The target was a recombinase family protein from Vibrio.

Target sequence: MKYGFAVRDNDYDMQIKAIKEYQCDQIEETGSLIQLSGQLQPGDVVVCWRVDKLANTVAEMQGVLDAIHQAGAAVILLQEKLNSATDSQQLLDQVVAMTAKIECR

Starting binder sequence: MSRIKELFDEFDENVKKYDPEDPSIILKLFIALFLIIIAREFGIPKEEADKLTEKLFKNIDPSDKEKFKKVLDNLFNIVEKKYFEKKEKEQ

Predicted complex (target, then binder):
């Protein structure tokens, strides 16, 4: 199942347009990605317009990505043109982890 | 503004650790993540940070790995201009 994730901010219209063009099965706007990760199954995808919409801090983003990938699901970042199942989950996780260390200091 | 420069220098140093075949993905990731940190650290309104991210994403040239440095320099100048205008008289 493809879950489009959008946040209600100044980019909302662009997020929704891109998610609909990608033909996601559902659009999640009101829950958290941590809560969504609890229902993900292997082969599911979370579709997000841009990586910074996944969380408000890089540390939170790391936790979100860990939860999604532990469920056997993938993340698709439309603006980055990244699919964590096909491009490299390791690259995404490493960059986010390095950035979280910078944020924490 | 020394903290902003430290963040830029740290990102620039860490980007050099990665040598992917397609640098546009890694550059986009760094830009978006860097702006999360900068906006929170220096109180940049979320709307403004979002606009800067979109502008910088449009200017990425995947054929030139040195372009990341130019993108970061441009971001630094924009942020510095807004903060220097507020802080100039404190020196």
């Amino acid at each position: 199942m493809k879950y489009g994730f959008a946040v209600r901010d100044n980019d909302y219209d662009m997020q929704i347009k891109a998610i609909k063009e990608y033909q996601c099965d559902q659009i999640e706007e009101t829950g958290s990605l941590i809560q969504l990760s609890g229902q993900l199954q292997p082969g599911d995808v979370v579709v997000c317009w841009r990586v910074d919409k996944l969380a408000n801090t890089v540390a939170e983003m790391q936790g979100v990505l860990d939860a999604i990938h532990q469920a056997g699901a993938a993340v698709i970042l439309l603006q980055e043109k990244l699919n964590s199942a096909t491009d490299s989950q390791q690259l995404l996780d490493q960059v986010v982890a390095m950035t979280a260390k910078i944020e924490c200091r | 503004m020394s903290r902003i420069k430290e963040l830029f220098d740290e990102f620039d140093e860490n980007v050099k650790k990665y040598d992917p075949e397609d640098p546009s993905i890694i550059l986009k990731l760094f830009i978006a993540l860097f702006l999360i940190i900068i906006a929170r650290e220096f109180g940049i309104p979320k709307e403004e940070a979002d606009k800067l991210t979109e502008k910088l994403f449009k200017n990425i040239d995947p054929s030139d790995k040195e372009k990341f440095k130019k993108v970061l320099d441009n971001l630094f100048n924009i942020v510095e201009k807004k903060y220097f205008e507020k802080k100039e008289k404190e020196q």

Every structure and outcome described here was predicted by computer, and none was measured in an experiment.

The first variant made two mutations in helix 1 of the binder, Asn14→Tyr and Tyr18→Leu. Asn14 had rested against target Met98, and Tyr18 against Leu91, Gln94 and Val95 of the same target helix. Predicted affinity decreased sharply, and the starting design was kept. The variant could not be placed reliably on the target, so its contacts were unknown. A tyrosine at position 14 may have pushed its hydroxyl into a mostly nonpolar patch, though the change at 18 could also have contributed.

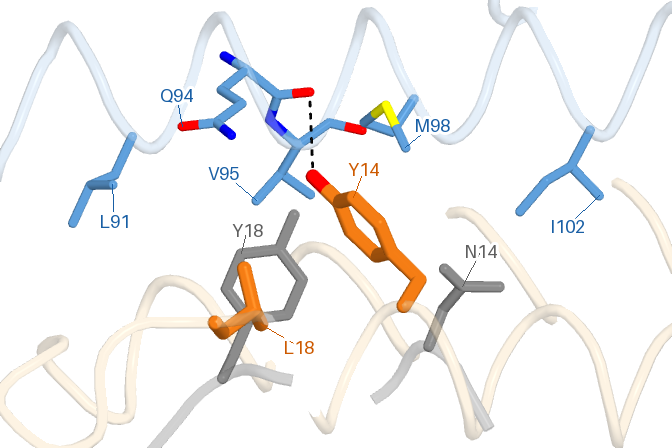
Asn14→Tyr and Tyr18→Leu near target Leu91, Gln94, Val95 and Met98, with old side chains in gray, new ones in orange and target residues in blue. Dashes in these pictures mark polar contacts in a single prediction; the text counts only contacts that most of the models share.

The second variant combined Phe11→Asn with Arg40→Leu. Phe11 had packed against target Thr99 and Ile102, while Arg40, in binder helix 2, had touched target Thr57 and formed a salt bridge with Glu103. The pair was computed to be highly unfavorable. No dependable binding pose emerged. Either mutation could have been responsible, since one replaced a hydrophobic ring with a small polar amide and the other removed the positive partner of a target carboxylate.

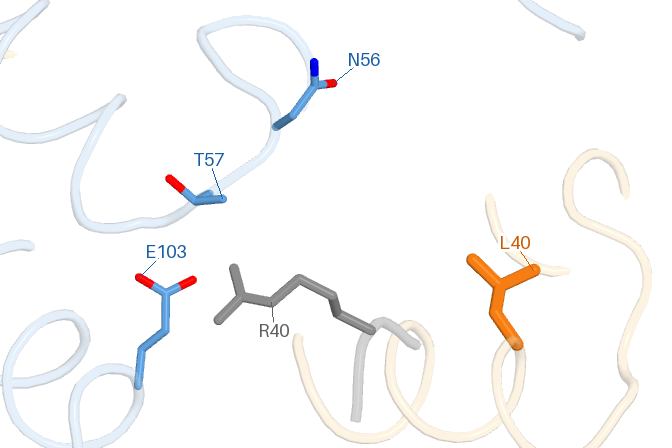
Arg40→Leu, overlaid on the starting pose, with target Asn56, Thr57 and Glu103.

Next came Tyr18→Phe and Phe57→Tyr, which took a hydroxyl off one ring and added one to another. Tyr18 had lain along target Leu91, Gln94 and Val95, and Phe57, in binder helix 3, against target Arg50, Gln79 and Glu80. Together they were expected to reduce affinity greatly. The binder's position became uncertain, leaving no contacts to explain why such small chemical changes mattered so much.

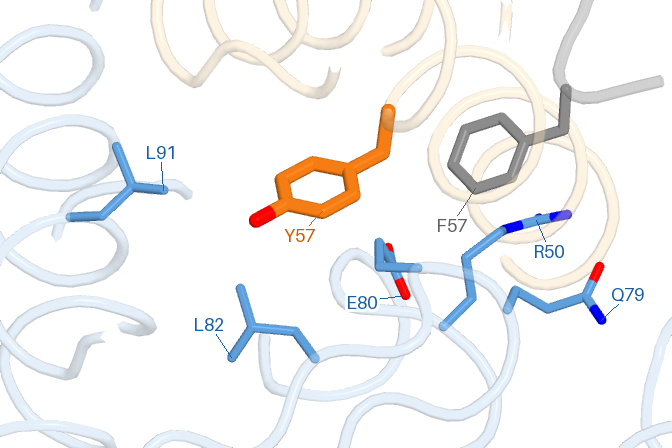
Phe57→Tyr, overlaid on the starting pose, beside target Arg50, Gln79 and Glu80.

The fourth variant carried Glu10→Gln and Leu33→Tyr. Glu10 had touched target Ile102 and paired with the charge of Arg105. Binder Leu33 had sat among target Met61, Val95, Val96 and Thr99. Predicted affinity fell steeply, and the complex had no well-defined arrangement. A largely hydrophobic pocket that fitted leucine plausibly had little room for a longer, rigid ring with a polar tip, but the loss of the charge at position 10 offered another explanation.

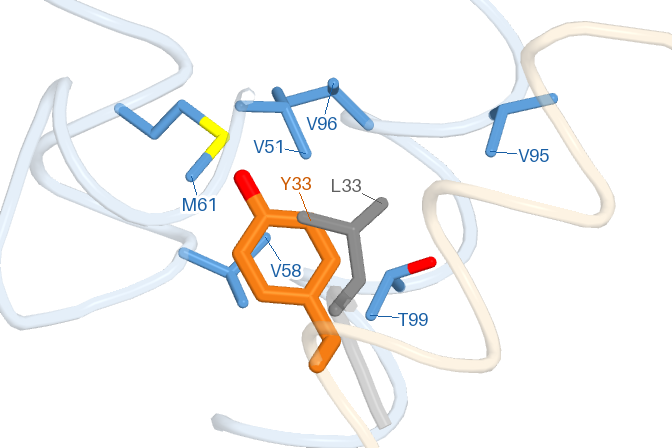
Leu33→Tyr, overlaid on the starting pose, among target Met61, Val95, Val96 and Thr99.

Glu10→His was then paired with Lys28→Gln. Glu10 had been the salt-bridge partner of target Arg105, and binder Lys28 had hydrogen-bonded to the backbone of target Gln79 while leaning on Glu80. This variant was computed to be strongly unfavorable. Without a trustworthy pose, the cause could only be guessed: each mutation replaced a charged side chain with a largely neutral one that may not have reached the same partner.

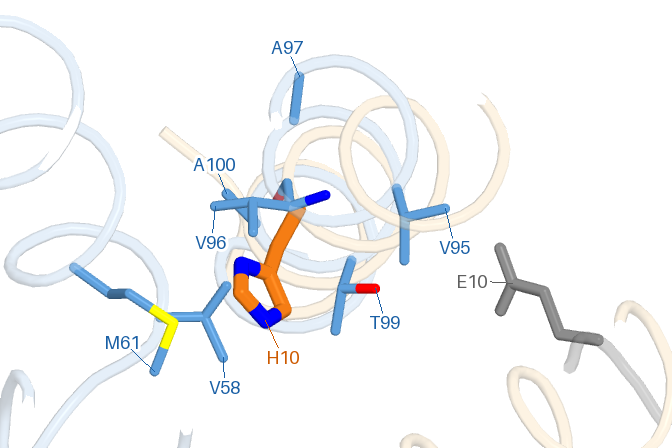
Glu10→His, overlaid on the starting pose, with target residues including Val95, Val96 and Thr99.

The sixth variant joined Tyr18→Phe to Leu29→Arg. Tyr18 had covered target Leu91, Gln94 and Val95, and binder Leu29 had nestled against target Val51 and Leu92. A large decrease in affinity was predicted, with no settled placement of the binder. Burying arginine among nonpolar side chains is costly, because its charge loses water and gains no partner. That made position 29 a reasonable suspect, although Tyr18→Phe had now appeared in two unfavorable variants.

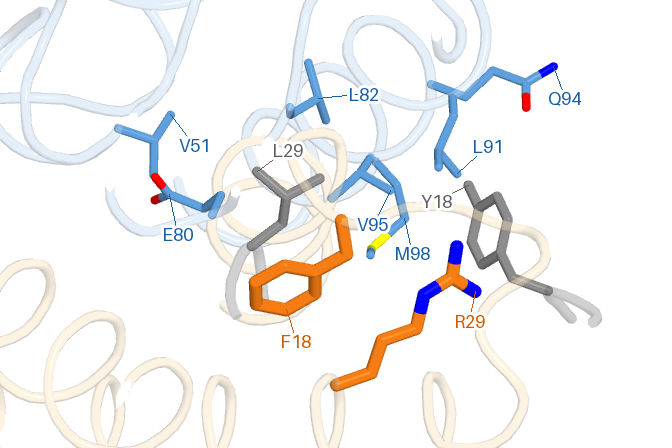
Leu29→Arg and Tyr18→Phe, overlaid on the starting pose, near target Val51, Leu82, Leu91 and Val95.

Leu33→Phe and Phe57→Leu exchanged side chains between two binder helices. Leu33 had occupied the pocket of target Met61, Val95, Val96 and Thr99, and binder Phe57 had met target Arg50, Gln79 and Glu80. The exchange was expected to reduce affinity severely. No reliable contacts could be read. Both aromatic replacements at position 33 had fared poorly, consistent with a pocket shaped for leucine, though each had come with a second mutation.

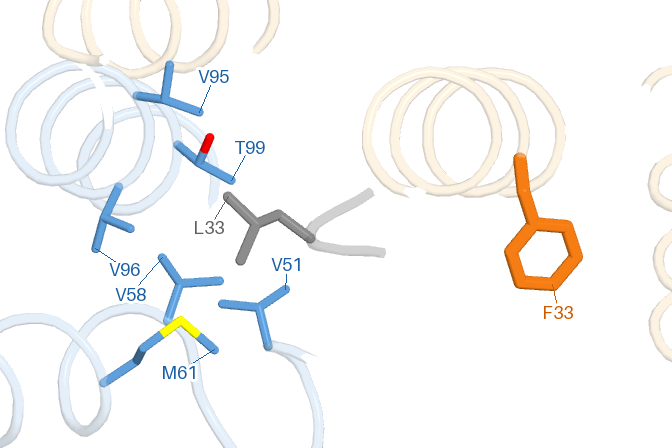
Leu33→Phe, overlaid on the starting pose, with target Val51, Met61, Val95 and Thr99.

The eighth variant contained Tyr18→Leu and Leu56→Ala. Tyr18 had contacted target Leu91, Gln94 and Val95, whereas binder Leu56 had made no lasting contact. Predicted affinity was essentially unchanged, so the starting sequence remained the best design so far. Leu18 packed against target Gln94 and Met98, while binder Ala32 and Leu33 picked up target Asp52 and Val51, respectively. Leucine apparently could stand in for the ring at 18, which pointed toward Asn14→Tyr as the likelier problem in the first variant.

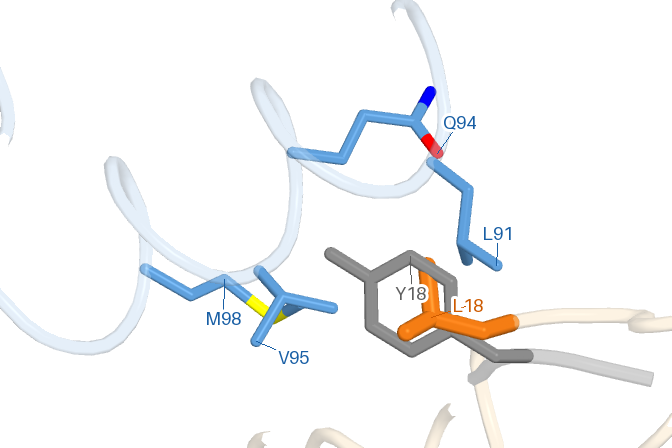
Tyr18→Leu alongside target Leu91, Gln94, Val95 and Met98.

Two side chains were shortened next, through Glu10→Ala and Ile25→Val. Glu10 had engaged target Ile102 and Arg105, and binder Ile25 had touched target Leu82. The result was computed to be very unfavorable, and the binding mode was left unresolved. Alanine could not form a salt bridge, and valine offered less hydrophobic reach, so either loss might have loosened the interface.

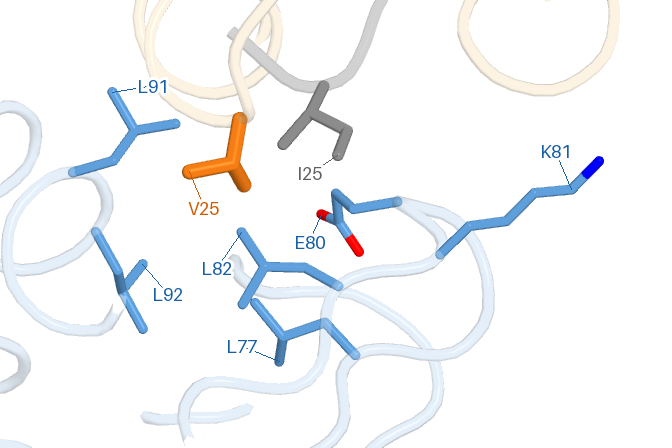
Ile25→Val, overlaid on the starting pose, near target Leu82, Leu91 and Leu92.

The tenth variant introduced Ile25→Leu and Thr53→Ala, at binder positions that had packed against target Leu82 and Arg50, respectively. Predicted affinity dropped a long way. There was no credible pose to interpret. With both valine and leucine appearing in poor variants, the exact shape of isoleucine at 25 may have mattered, but neither replacement was tested alone.

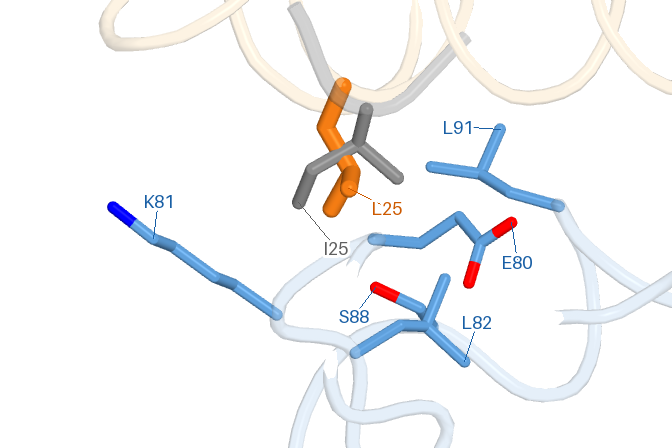
Ile25→Leu with target Glu80, Lys81, Leu82 and Leu91.

Asp50→Phe and Phe57→Leu both altered binder helix 3. Asp50 had formed salt bridges with target Arg50 and Lys53 and a hydrogen bond with Asn10, while lying near the like charges of target Asp9, Asp11 and Asp52. Binder Phe57 had rested on target Arg50, Gln79 and Glu80. These mutations were expected to reduce affinity substantially, and no clear pose was found. A phenyl ring probably suited this charged patch poorly, although Phe57→Leu could have shared the blame.

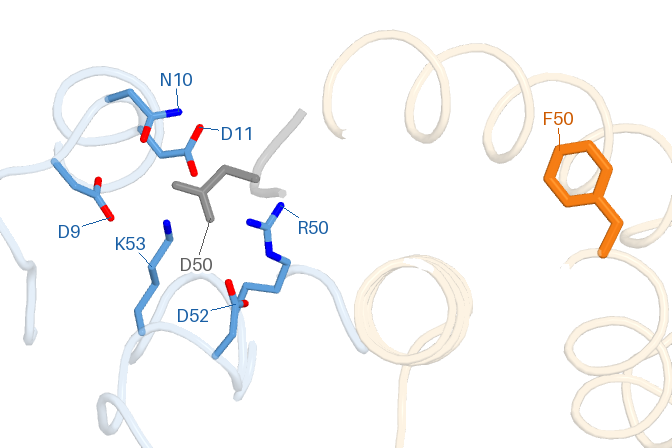
Asp50→Phe, overlaid on the starting pose, among target Asn10, Asp11, Arg50 and Lys53.

The twelfth variant changed binder helix 2 with Ala32→Arg and Phe34→Val. Ala32 had only grazed target Val51, Asp52 and Glu80, and binder Phe34 had no consistent contact. Predicted affinity increased greatly, and this became the best design so far, with both mutations carried forward. Arg32 formed a salt bridge with target Glu80 and packed against Val51 and Arg50, despite the latter's like charge. Val34 made no regular contact.

The surrounding interface also shifted. Binder Leu7, Phe11 and Tyr18 gained target Met98, Val95 and Gln90, respectively, while some contacts disappeared, including the hydrogen bond from binder Lys28. Arginine likely spanned a gap that alanine had left open, supplying both packing and a complementary charge. An indirect contribution from Val34 remained possible.

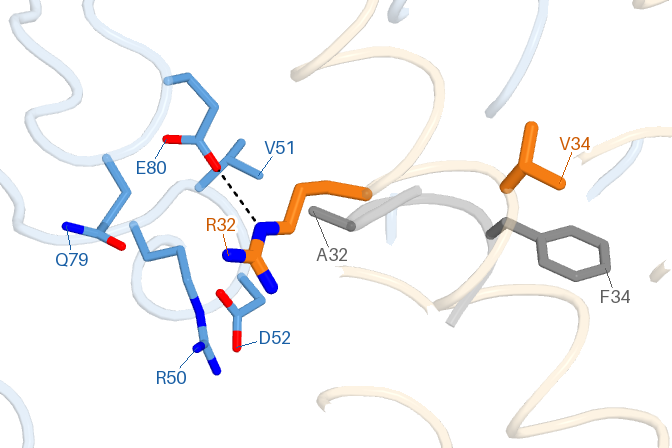
Ala32→Arg and Phe34→Val with target Arg50, Val51, Asp52 and Glu80.

From that design, the next variant made Arg32→Ala and Glu90→Lys. Arg32 had engaged target Arg50, Val51 and Glu80, whereas Glu90, in binder helix 4, had no stable target partner. The combination was computed to be unfavorable and was dropped. Ala32 touched only target Asp52, and binder Lys90 remained unengaged. The recent gains at binder Leu7, Phe11 and Tyr18 vanished, although Glu10 regained target Ile102 and Arg105. Since Val34 was still present and position 90 lay outside the interface, this supported Arg32 as a source of the earlier improvement.

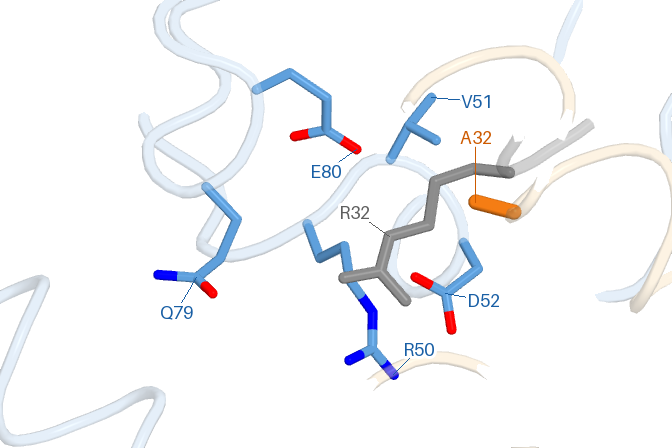
Arg32→Ala beside target Arg50, Val51, Asp52 and Glu80.

The fourteenth variant carried Glu10→Leu and Arg40→Ala. In the best design so far, Glu10 had packed against target Met98, and binder Arg40 had touched target Thr57 and bridged to Glu103. Predicted affinity decreased markedly, and neither mutation was kept. Leu10 contacted target Met98 and Ile102, but binder Ala40 no longer reached the target, and Leu7, Phe11 and Ile26 of the binder lost some packing. The missing salt bridge seemed the likeliest cause, in keeping with the earlier variant containing Arg40→Leu.

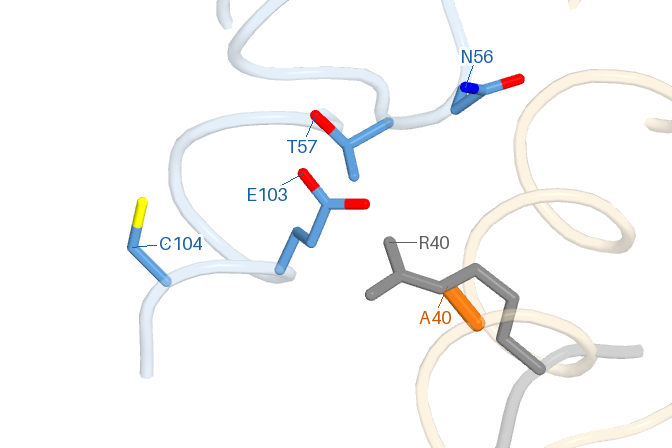
Arg40→Ala near target Thr57, Glu103 and Cys104.

Asn14→Phe was then combined with Ile26→Ala. Asn14 had merely brushed target Leu91, Gln94 and Met98, while binder Ile26 had packed against target Leu91 and Val95. The pair was expected to enhance affinity, and both mutations passed into the new best design so far. Phe14 lay across target Leu91, Gln94, Val95 and Met98, and binder Ala26 retained contact with Leu91. Binder Glu10 gained a salt bridge to target Lys101, and binder Tyr18 a hydrogen bond to the backbone of target Asp87. The ring probably covered this nonpolar helix face better than asparagine, without tyrosine's hydroxyl to accommodate. The smaller residue at 26 may have made room for it, so the credit belonged to the pair.

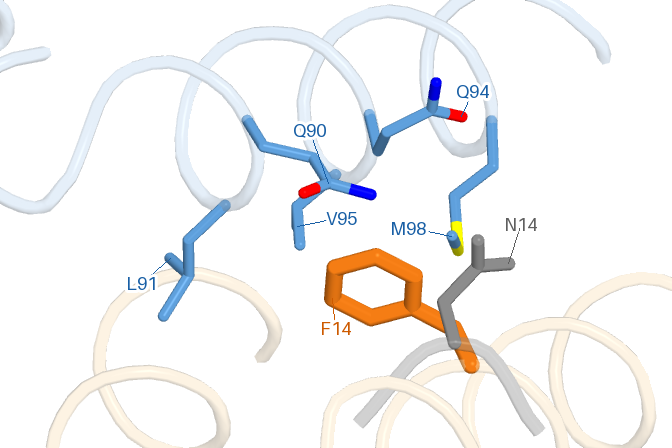
Asn14→Phe with target Leu91, Gln94, Val95 and Met98.

The sixteenth variant made Phe14→Trp and Phe68→Met. Phe14 had covered target Leu91, Gln94, Val95 and Met98, and Phe68, in binder helix 4, had no persistent target contact. The change was computed to be unfavorable. Trp14 touched the same residues, but binder Phe11 lost target Val95. The bulkier ring may have displaced its neighbor without gaining a new partner, or Met68 may have altered the binder's own packing.

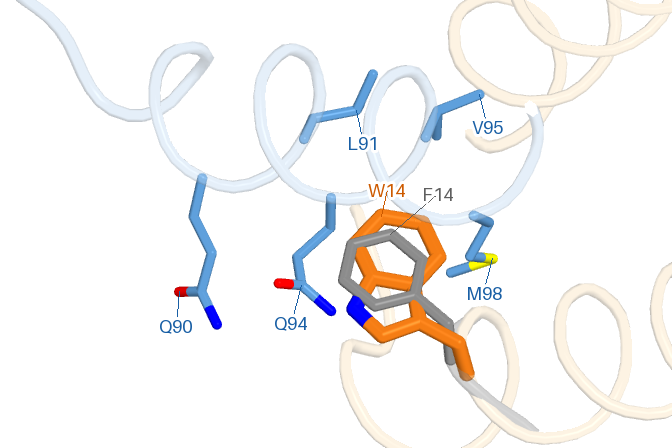
Phe14→Trp against target Leu91, Gln94, Val95 and Met98.

The best design overall was therefore the fifteenth variant, which carried Asn14→Phe, Ile26→Ala, Ala32→Arg and Phe34→Val. It had a well-defined modelled interface and far higher predicted affinity than the start.

Final binder sequence: MSRIKELFDEFDEFVKKYDPEDPSIALKLFIRLVLIIIAREFGIPKEEADKLTEKLFKNIDPSDKEKFKKVLDNLFNIVEKKYFEKKEKEQ

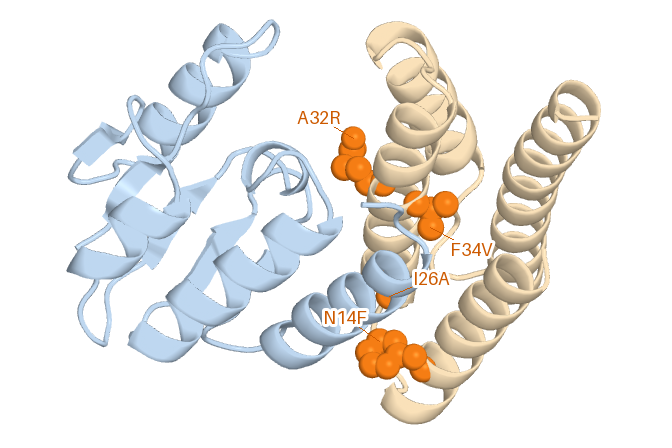
The whole final complex, with the target in pale blue, the binder in pale orange and side chains that differ from the start as orange spheres.

The predictions favored a binder whose first two helices laid hydrophobic side chains along the target helix from Leu91 to Ile102. Binder Leu7, Phe11, Phe14, Phe30 and Ile37 covered that surface, with Tyr18 at one end, while Ile25, Leu29 and Leu33 extended the packing toward target Leu82, Val51 and Met61. Phenylalanine at 14, together with alanine at 26, was preferred. Beside this core, the predictions favored long, positive side chains, with binder Arg32 reaching target Glu80 and binder Arg40 reaching target Glu103. Helix 3 kept none of its original packing in the final model.

The predictions disfavored variants that removed either arginine, put an aromatic ring at 33, placed polar or charged groups at 11 or 29, reshaped Ile25, or used tyrosine or tryptophan at 14. Because every mutation came with a partner, these preferences remained inferences, best supported where several variants agreed.